The target is the type IV pilus assembly protein PilZ from Leptospira.

Target sequence: MVLGKNEILGNLEDMSVIGASISSREEILLGERVKFMSPLLSVEIEADIIRKDLVQEKYKYGLVFHDLPDAVIAEILNKIVSAD

Starting binder: SARRLARKARRLLREARRHYRRVERLRDRGVSKRKFRKAMKQALDLDAEIADHAFYVVELLRRDPDAEPIGEIIWDAFEEGRRAVRIIVRALN

Here is the predicted structure of the unmutated complex.
Amino acid sequence: MVLGKNEILGNLEDMSVIGASISSREEILLGERVKFMSPLLSVEIEADIIRKDLVQEKYKYGLVFHDLPDAVIAEILNKIVSAD
Amino acid sequence: SARRLARKARRLLREARRHYRRVERLRDRGVSKRKFRKAMKQALDLDAEIADHAFYVVELLRRDPDAEPIGEIIWDAFEEGRRAVRIIVRALN
């Protein structure tokens, strides 16, 4: 789930300690800074859009997370384990 | 420059692919958890290097959308890192 300047909602497809894949019908520009929020995490993460594909009338985005504290990295790693 | 950014992105992708293949071999051999913890540190260090480079790639993309192929390369490197981390996490649990 991604919150940008316009609070655009998306579906989380995959997540790692350094980024996430989301899909959304809303257009976001390459290089745009967004706030990433997910029910899997207790905090907001600042991220940038580094990849954008249009697949079957939905945009697929690659997000890169910036400057994550070690505690947030640990939280992400725990959620990856739990989701499996 | 864009050329230098692309060259480093391709190097990082090669490194990520090489690391992923190494992690696959560790899984297939059934090695100790110590080796997987070392592989995790290597994965996180590589991810940090990729993220640092991505910062400059994003700055270029803001000015020049035609640089999109460079963003694709760095994202592919992230995806290789994700695959490696997933294997390592399963092995450590």

Every structure and binding effect described here is computed, not measured.

## Position 51

The starting binder is our first template, the design to beat. Its Ala51 makes no steady contact with the target. What's the verdict on alanine 51 to leucine?

Weaker predicted binding, with no reliable bound structure. There may be too little room here for a larger side chain.

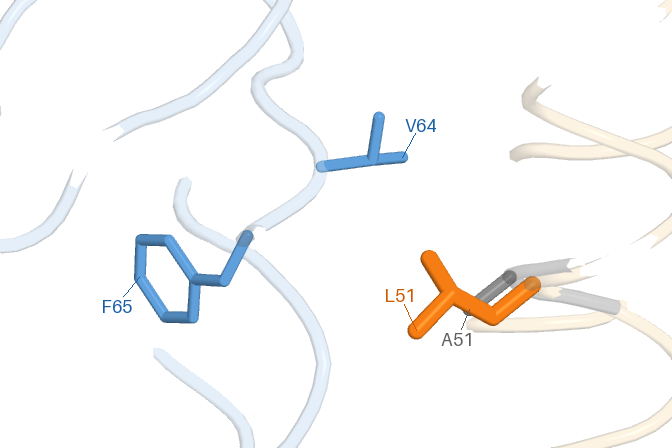
Alanine 51 to leucine near the target's Val64 and Phe65, with the old side chain gray, the new one orange and target residues blue. Each close-up shows one of several predicted models, with close polar atoms joined by dashes; the text goes by what most predictions agree on, which may be fewer bonds.

## Positions 55 and 71

The binder's Phe55 rests on the target's His66, while its Gly71 only grazes the target's Ile50. Would phenylalanine 55 to leucine, together with glycine 71 to alanine, tighten or loosen the grip?

Tighten it, the prediction says, and this variant becomes the template. Leu55 keeps the His66 contact and Ala71 settles against Ile50. The binder's Asp47 also reaches the target's Val17, and the binder's Ile50 and Ala51 meet the target's Ile18. Alanine may fill a gap and steady its helix, but neither replacement can be credited separately.

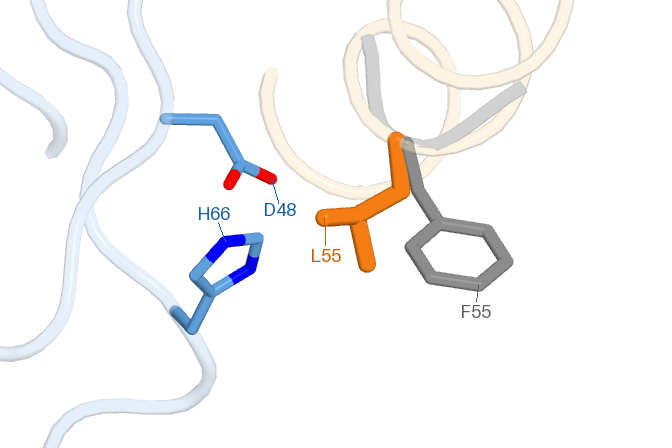
Phenylalanine 55 to leucine beside the target's Asp48 and His66.

## Position 75

The binder's Trp75 lies across the target's Ala20, Ile50, Arg51, Gly62 and Leu63. Does tryptophan 75 to asparagine tend to improve or spoil binding?

It is predicted to spoil it badly, leaving no dependable binding arrangement. A small polar amide probably cannot cover the broad surface that the tryptophan rings bury.

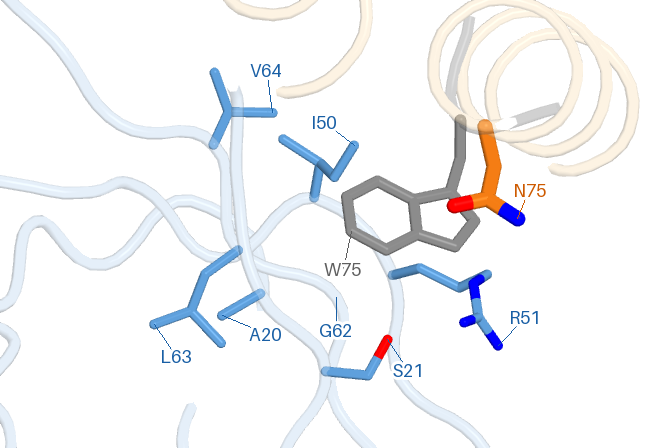
Tryptophan 75 to asparagine among the target's Ala20, Ile50, Arg51, Gly62 and Leu63.

## Position 74

Ile74, in the binder's third helix, just brushes the target's Ile50. Does isoleucine 74 to proline make the association less stable?

Yes, far less stable in the prediction, and the binder's placement becomes uncertain. Proline lacks the backbone hydrogen that a helix needs, so it likely distorts the helix carrying Trp75.

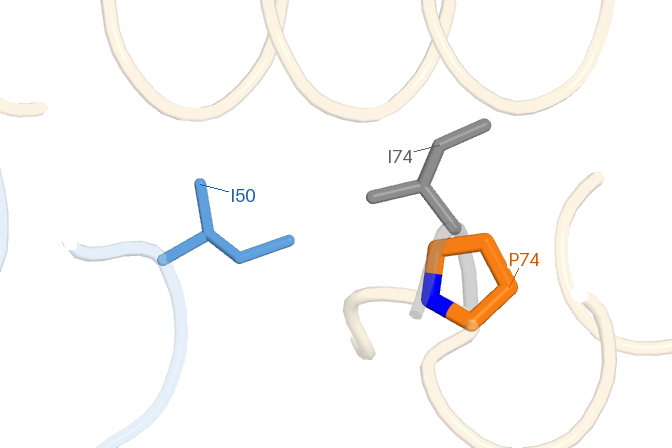
Isoleucine 74 to proline near the target's Ile50.

## Position 47

The binder's Asp47 sits against the target's Val17 and Ile18. Does aspartate 47 to tryptophan give a worse binder than the template?

Yes, it is predicted to bind much worse, and no convincing complex emerges. Tryptophan might suit these greasy neighbors chemically, but it is probably too bulky to fit beside their loop.

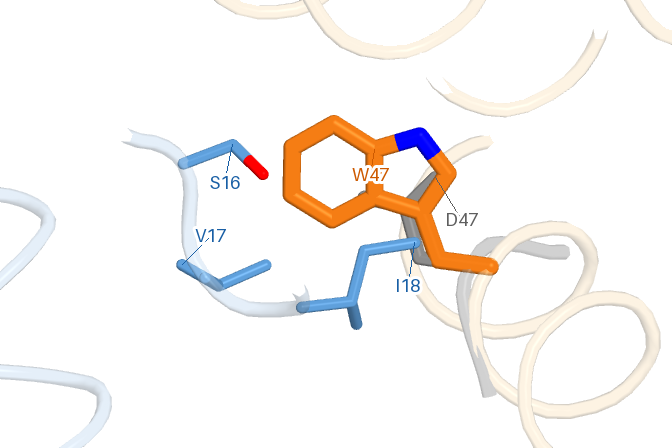
Aspartate 47 to tryptophan beside the target's Val17 and Ile18.

## Positions 47 and 82

While Asp47 touches the target's Val17 and Ile18, the binder's Arg82 leans on the target's Asp14 and Ser16, forming a salt bridge with Asp14. What's the verdict on aspartate 47 to histidine plus arginine 82 to lysine?

Weaker predicted binding, without a trustworthy bound structure. Histidine adds a ring and lysine shortens the reach of the positive charge, so either could be responsible.

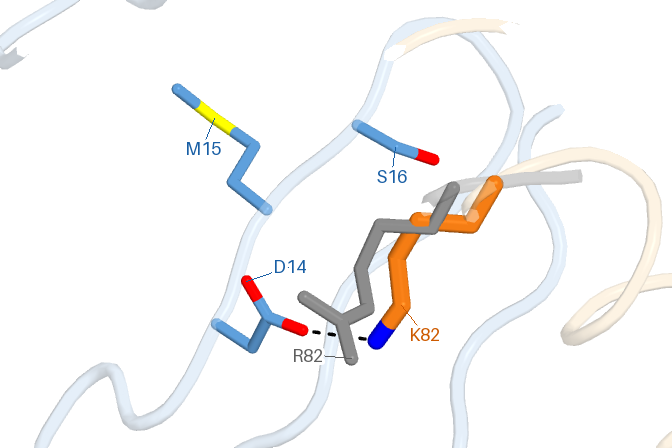
Arginine 82 to lysine near the target's Asp14 and Ser16.

## Position 78

The binder's Phe78 nestles against the target's Ser16, Ile18 and Gly19. Would phenylalanine 78 to tyrosine tighten or loosen the grip?

It is expected to tighten it, so Tyr78 enters the template. The ring keeps its contacts, and tyrosine adds hydrogen bonds to the target's Asp14, Ser16 and Gly19 backbone, which plausibly explains its edge over phenylalanine. Elsewhere, the binder's Glu68 gains a salt bridge to the target's Arg51, and the binder's Leu44 leaves the target's Val17.

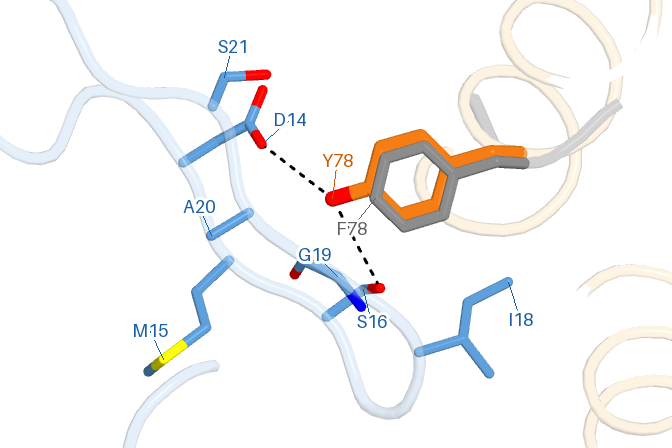
Phenylalanine 78 to tyrosine with the target's Asp14, Ser16, Ile18 and Gly19.

## Position 47, histidine alone

In the new template, Asp47 still touches the target's Val17 and Ile18. Does aspartate 47 to histidine, on its own, improve or spoil binding?

It spoils predicted binding severely, and no clear placement survives. Like tryptophan, histidine may crowd the loop or remove a useful negative charge. It could therefore account for the paired variant's loss without any help from lysine.

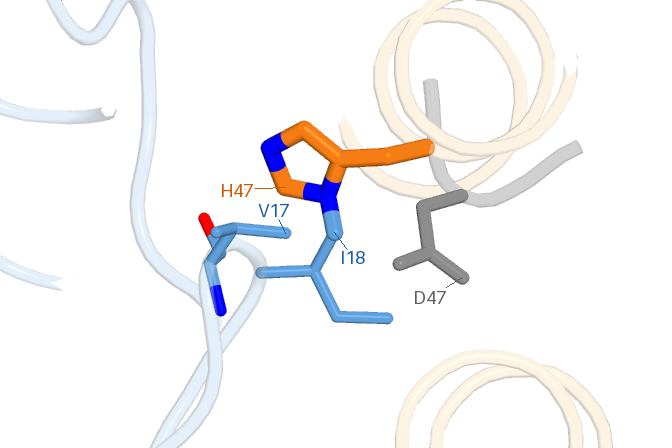
Aspartate 47 to histidine beside the target's Val17 and Ile18.

## Position 68

The binder's Glu68 touches the target's Leu30 and pairs with its Arg51. Does glutamate 68 to tyrosine make the association less stable?

Yes, the modelled association is less stable. Tyr68 lies against Leu30 and Arg51 and hydrogen-bonds to Arg51 and the target's Lys52 backbone, while the binder's Leu44 returns to Val17. These gains apparently do not repay the salt bridge that this template had.

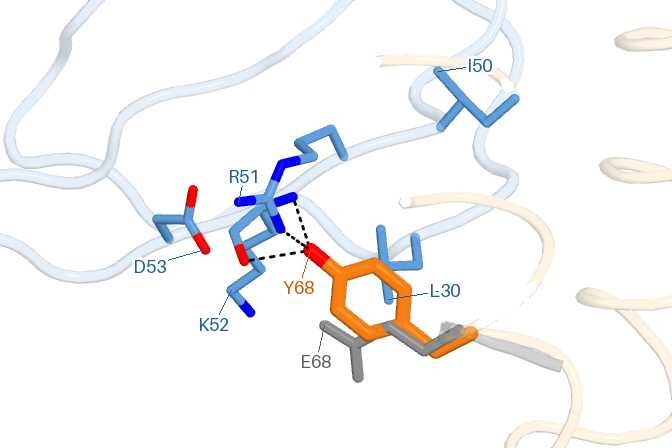
Glutamate 68 to tyrosine near the target's Leu30, Arg51 and Lys52.

## Position 78 revisited

The binder's Tyr78 presses on the target's Ser16, Ile18 and Gly19 and hydrogen-bonds to Asp14, Ser16 and the Gly19 backbone. Does tyrosine 78 to methionine give a worse binder?

No, it is predicted to bind far better and becomes the template. Met78 gives up the hydrogen bonds and tucks against the target's Ile18 and Val64. The binder's Leu44 regains Val17 and its Leu55 reaches Val64, though Glu68 loses its hold on Leu30 and Arg51, and Trp75 leaves Leu63. A flexible, nonpolar chain may fit this patch better than either ring, enough to outweigh tyrosine's polar bonds.

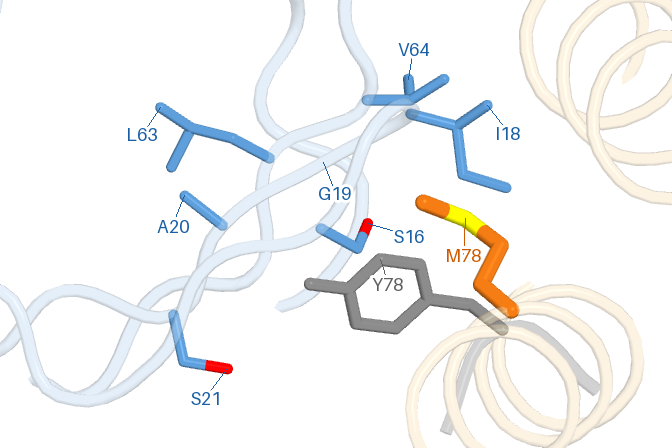
Tyrosine 78 to methionine with the target's Ser16, Ile18, Gly19 and Val64.

## Position 68 revisited

The binder's Glu68 now only skims the target's Leu30. What's the verdict on glutamate 68 to arginine?

No real predicted change, so Glu68 stays. Arg68 forms a salt bridge with the target's Asp53 and a hydrogen bond to the Lys52 backbone. This template has no Arg51 bridge to lose, and the new bonds may be too exposed to water to add much.

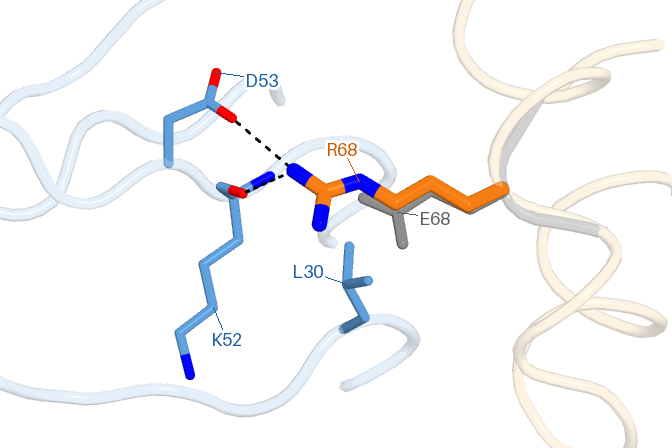
Glutamate 68 to arginine near the target's Leu30, Lys52 and Asp53.

## Position 90

The binder's Arg90 forms a salt bridge with the target's Asp84. Would arginine 90 to lysine tighten or loosen the grip?

Neither, by the prediction, and the template stands. Lys90 hardly reaches Asp84, suggesting that this bridge to the end of the target chain contributes little.

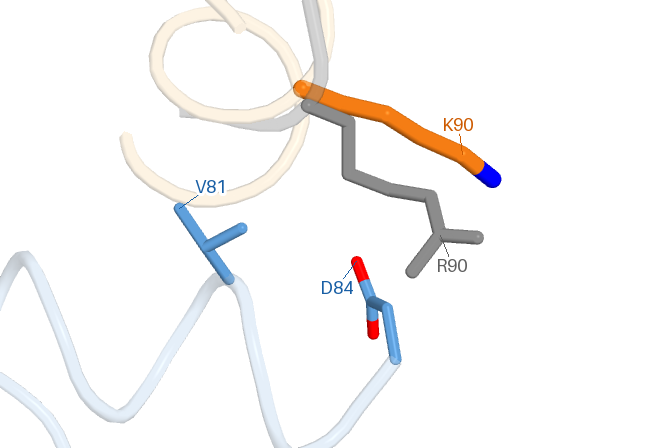
Arginine 90 to lysine near the target's Val81 and Asp84.

## Position 58

The binder's Val58 fits against the target's Gly31, Asp48 and Ile50. Does valine 58 to leucine improve or spoil binding?

It is predicted to worsen it. Leu58 keeps Asp48 and Ile50 but loses Gly31. The binder's Ile74 gains contact with Ile50, while its Leu55 slips off Val64. The longer side chain probably nudges the helix out of a snug fit.

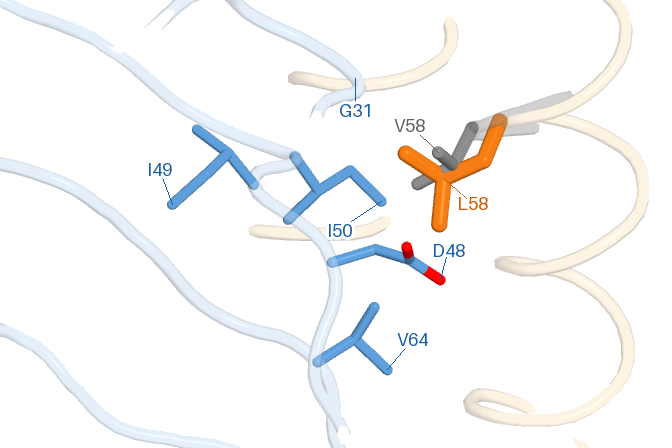
Valine 58 to leucine among the target's Gly31, Asp48, Ile50 and Val64.

## Position 47, tryptophan again

With Met78 in place, Asp47 remains against the target's Val17 and Ile18. Does aspartate 47 to tryptophan destabilize the association in this setting?

Yes, the computed loss is large. This time Trp47 does sit on Val17 and Ile18, but the binder's Leu44 loses Val17 and its Leu55 loses Val64. That is consistent with a bulky ring prying the second helix away.

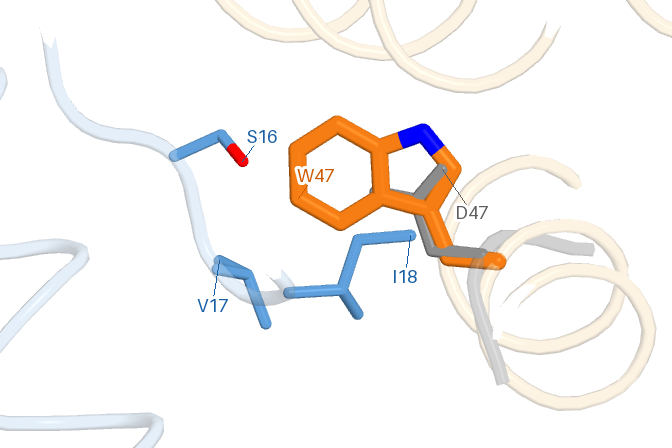
Aspartate 47 to tryptophan next to the target's Ser16, Val17 and Ile18.

## Position 82

The binder's Arg82 lies along the target's Asp14 and Ser16, with a salt bridge to Asp14. Does arginine 82 to methionine give a worse binder?

No, predicted binding is about the same, and Arg82 stays. Met82 touches both residues without the bridge, so the charge seems dispensable here.

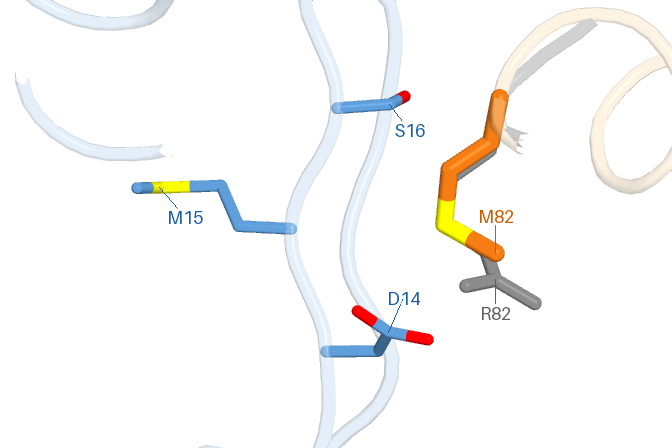
Arginine 82 to methionine beside the target's Asp14 and Ser16.

## Position 72

The binder's Glu72 makes only glancing contact with the target's Arg51. What's the verdict on glutamate 72 to glutamine?

Essentially no predicted change, and the template is kept. Gln72 rests on Arg51 and hydrogen-bonds to it, perhaps just offsetting the lost attraction between opposite charges.

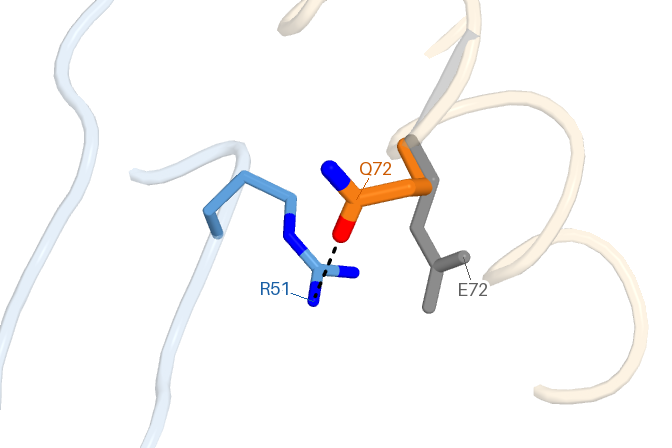
Glutamate 72 to glutamine near the target's Arg51.

## Position 61

The binder's Leu61 contacts the target's Leu30 and Ile50. Would leucine 61 to methionine tighten or loosen the grip?

Neither is expected, so Leu61 remains. Met61 keeps both contacts, and the binder's Glu68 settles onto Leu30. These similarly sized nonpolar side chains appear to do the same job.

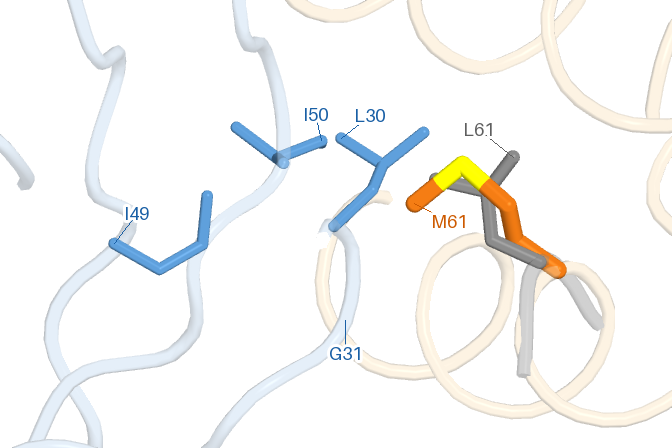
Leucine 61 to methionine beside the target's Leu30 and Ile50.

## Position 72 revisited

Glu72 still sits at the fringe of the target's Arg51. Does glutamate 72 to tyrosine improve or spoil binding?

It seems to do neither in the prediction, and is not adopted. Tyr72 lies on Arg51 and hydrogen-bonds to the target's Lys52 backbone, while the binder's Glu68 meets Leu30. As with glutamine, extra contact at this rim appears to earn little.

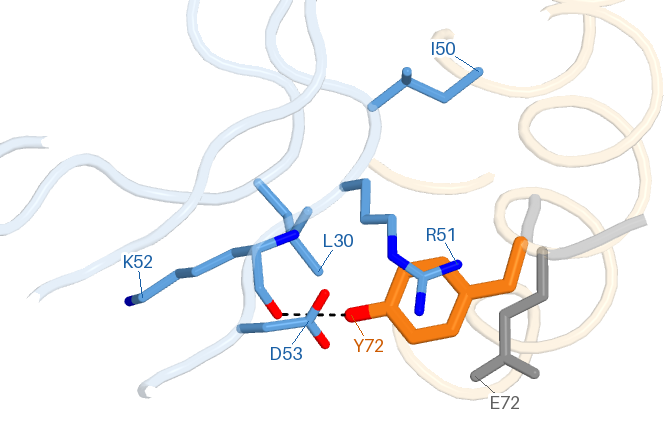
Glutamate 72 to tyrosine near the target's Arg51 and Lys52.

## What PilZ wants from a binder

The best design carries phenylalanine 55 to leucine, glycine 71 to alanine and phenylalanine 78 to methionine, reached by way of tyrosine. It is predicted to bind far better than the starting binder, with a confidently modelled interface.

Final binder: SARRLARKARRLLREARRHYRRVERLRDRGVSKRKFRKAMKQALDLDAEIADHALYVVELLRRDPDAEPIAEIIWDAMEEGRRAVRIIVRALN

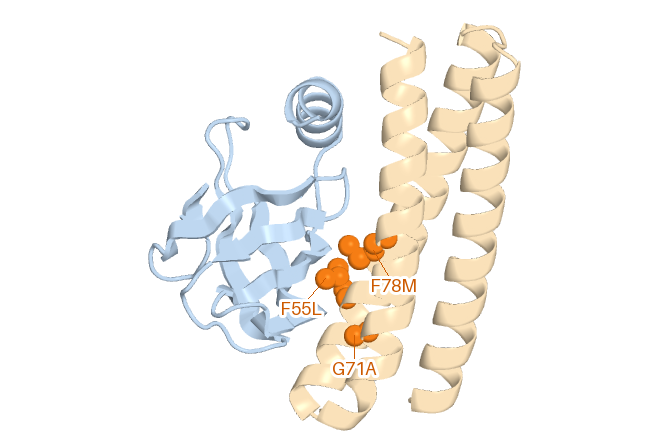
The whole final complex, with the target pale blue, the binder pale orange and side chains that differ from the start as orange spheres.

The predictions favor close nonpolar packing around the target's Val17, Ile18, Ile50 and Val64. On the binder, that means large Trp75 over the target's Ile50, Arg51 and Gly62, flexible Met78 against Ile18 and Val64, and compact Val58 beside Gly31. Small residues suit the positions facing Ile18, namely Asp47 and Ala51. Leu55 and Ala71 are favored as a pair, and position 61 accepts leucine or methionine.

Polar contacts at the rim matter less in these models. The bridges from binder positions 82 and 90 can be given up individually, and new bonds from 68 or 72 bring no net gain. The bridge from the binder's Arg62 to the target's Asp48 is present but untested.

The predictions argue against rings at binder position 47, leucine at 51 or 58, proline at 74, a small polar residue at 75, and tyrosine at 68 when it displaces a salt bridge. Overall, they favor side chains that fit the central patch over ones that simply add bulk or hydrogen bonds.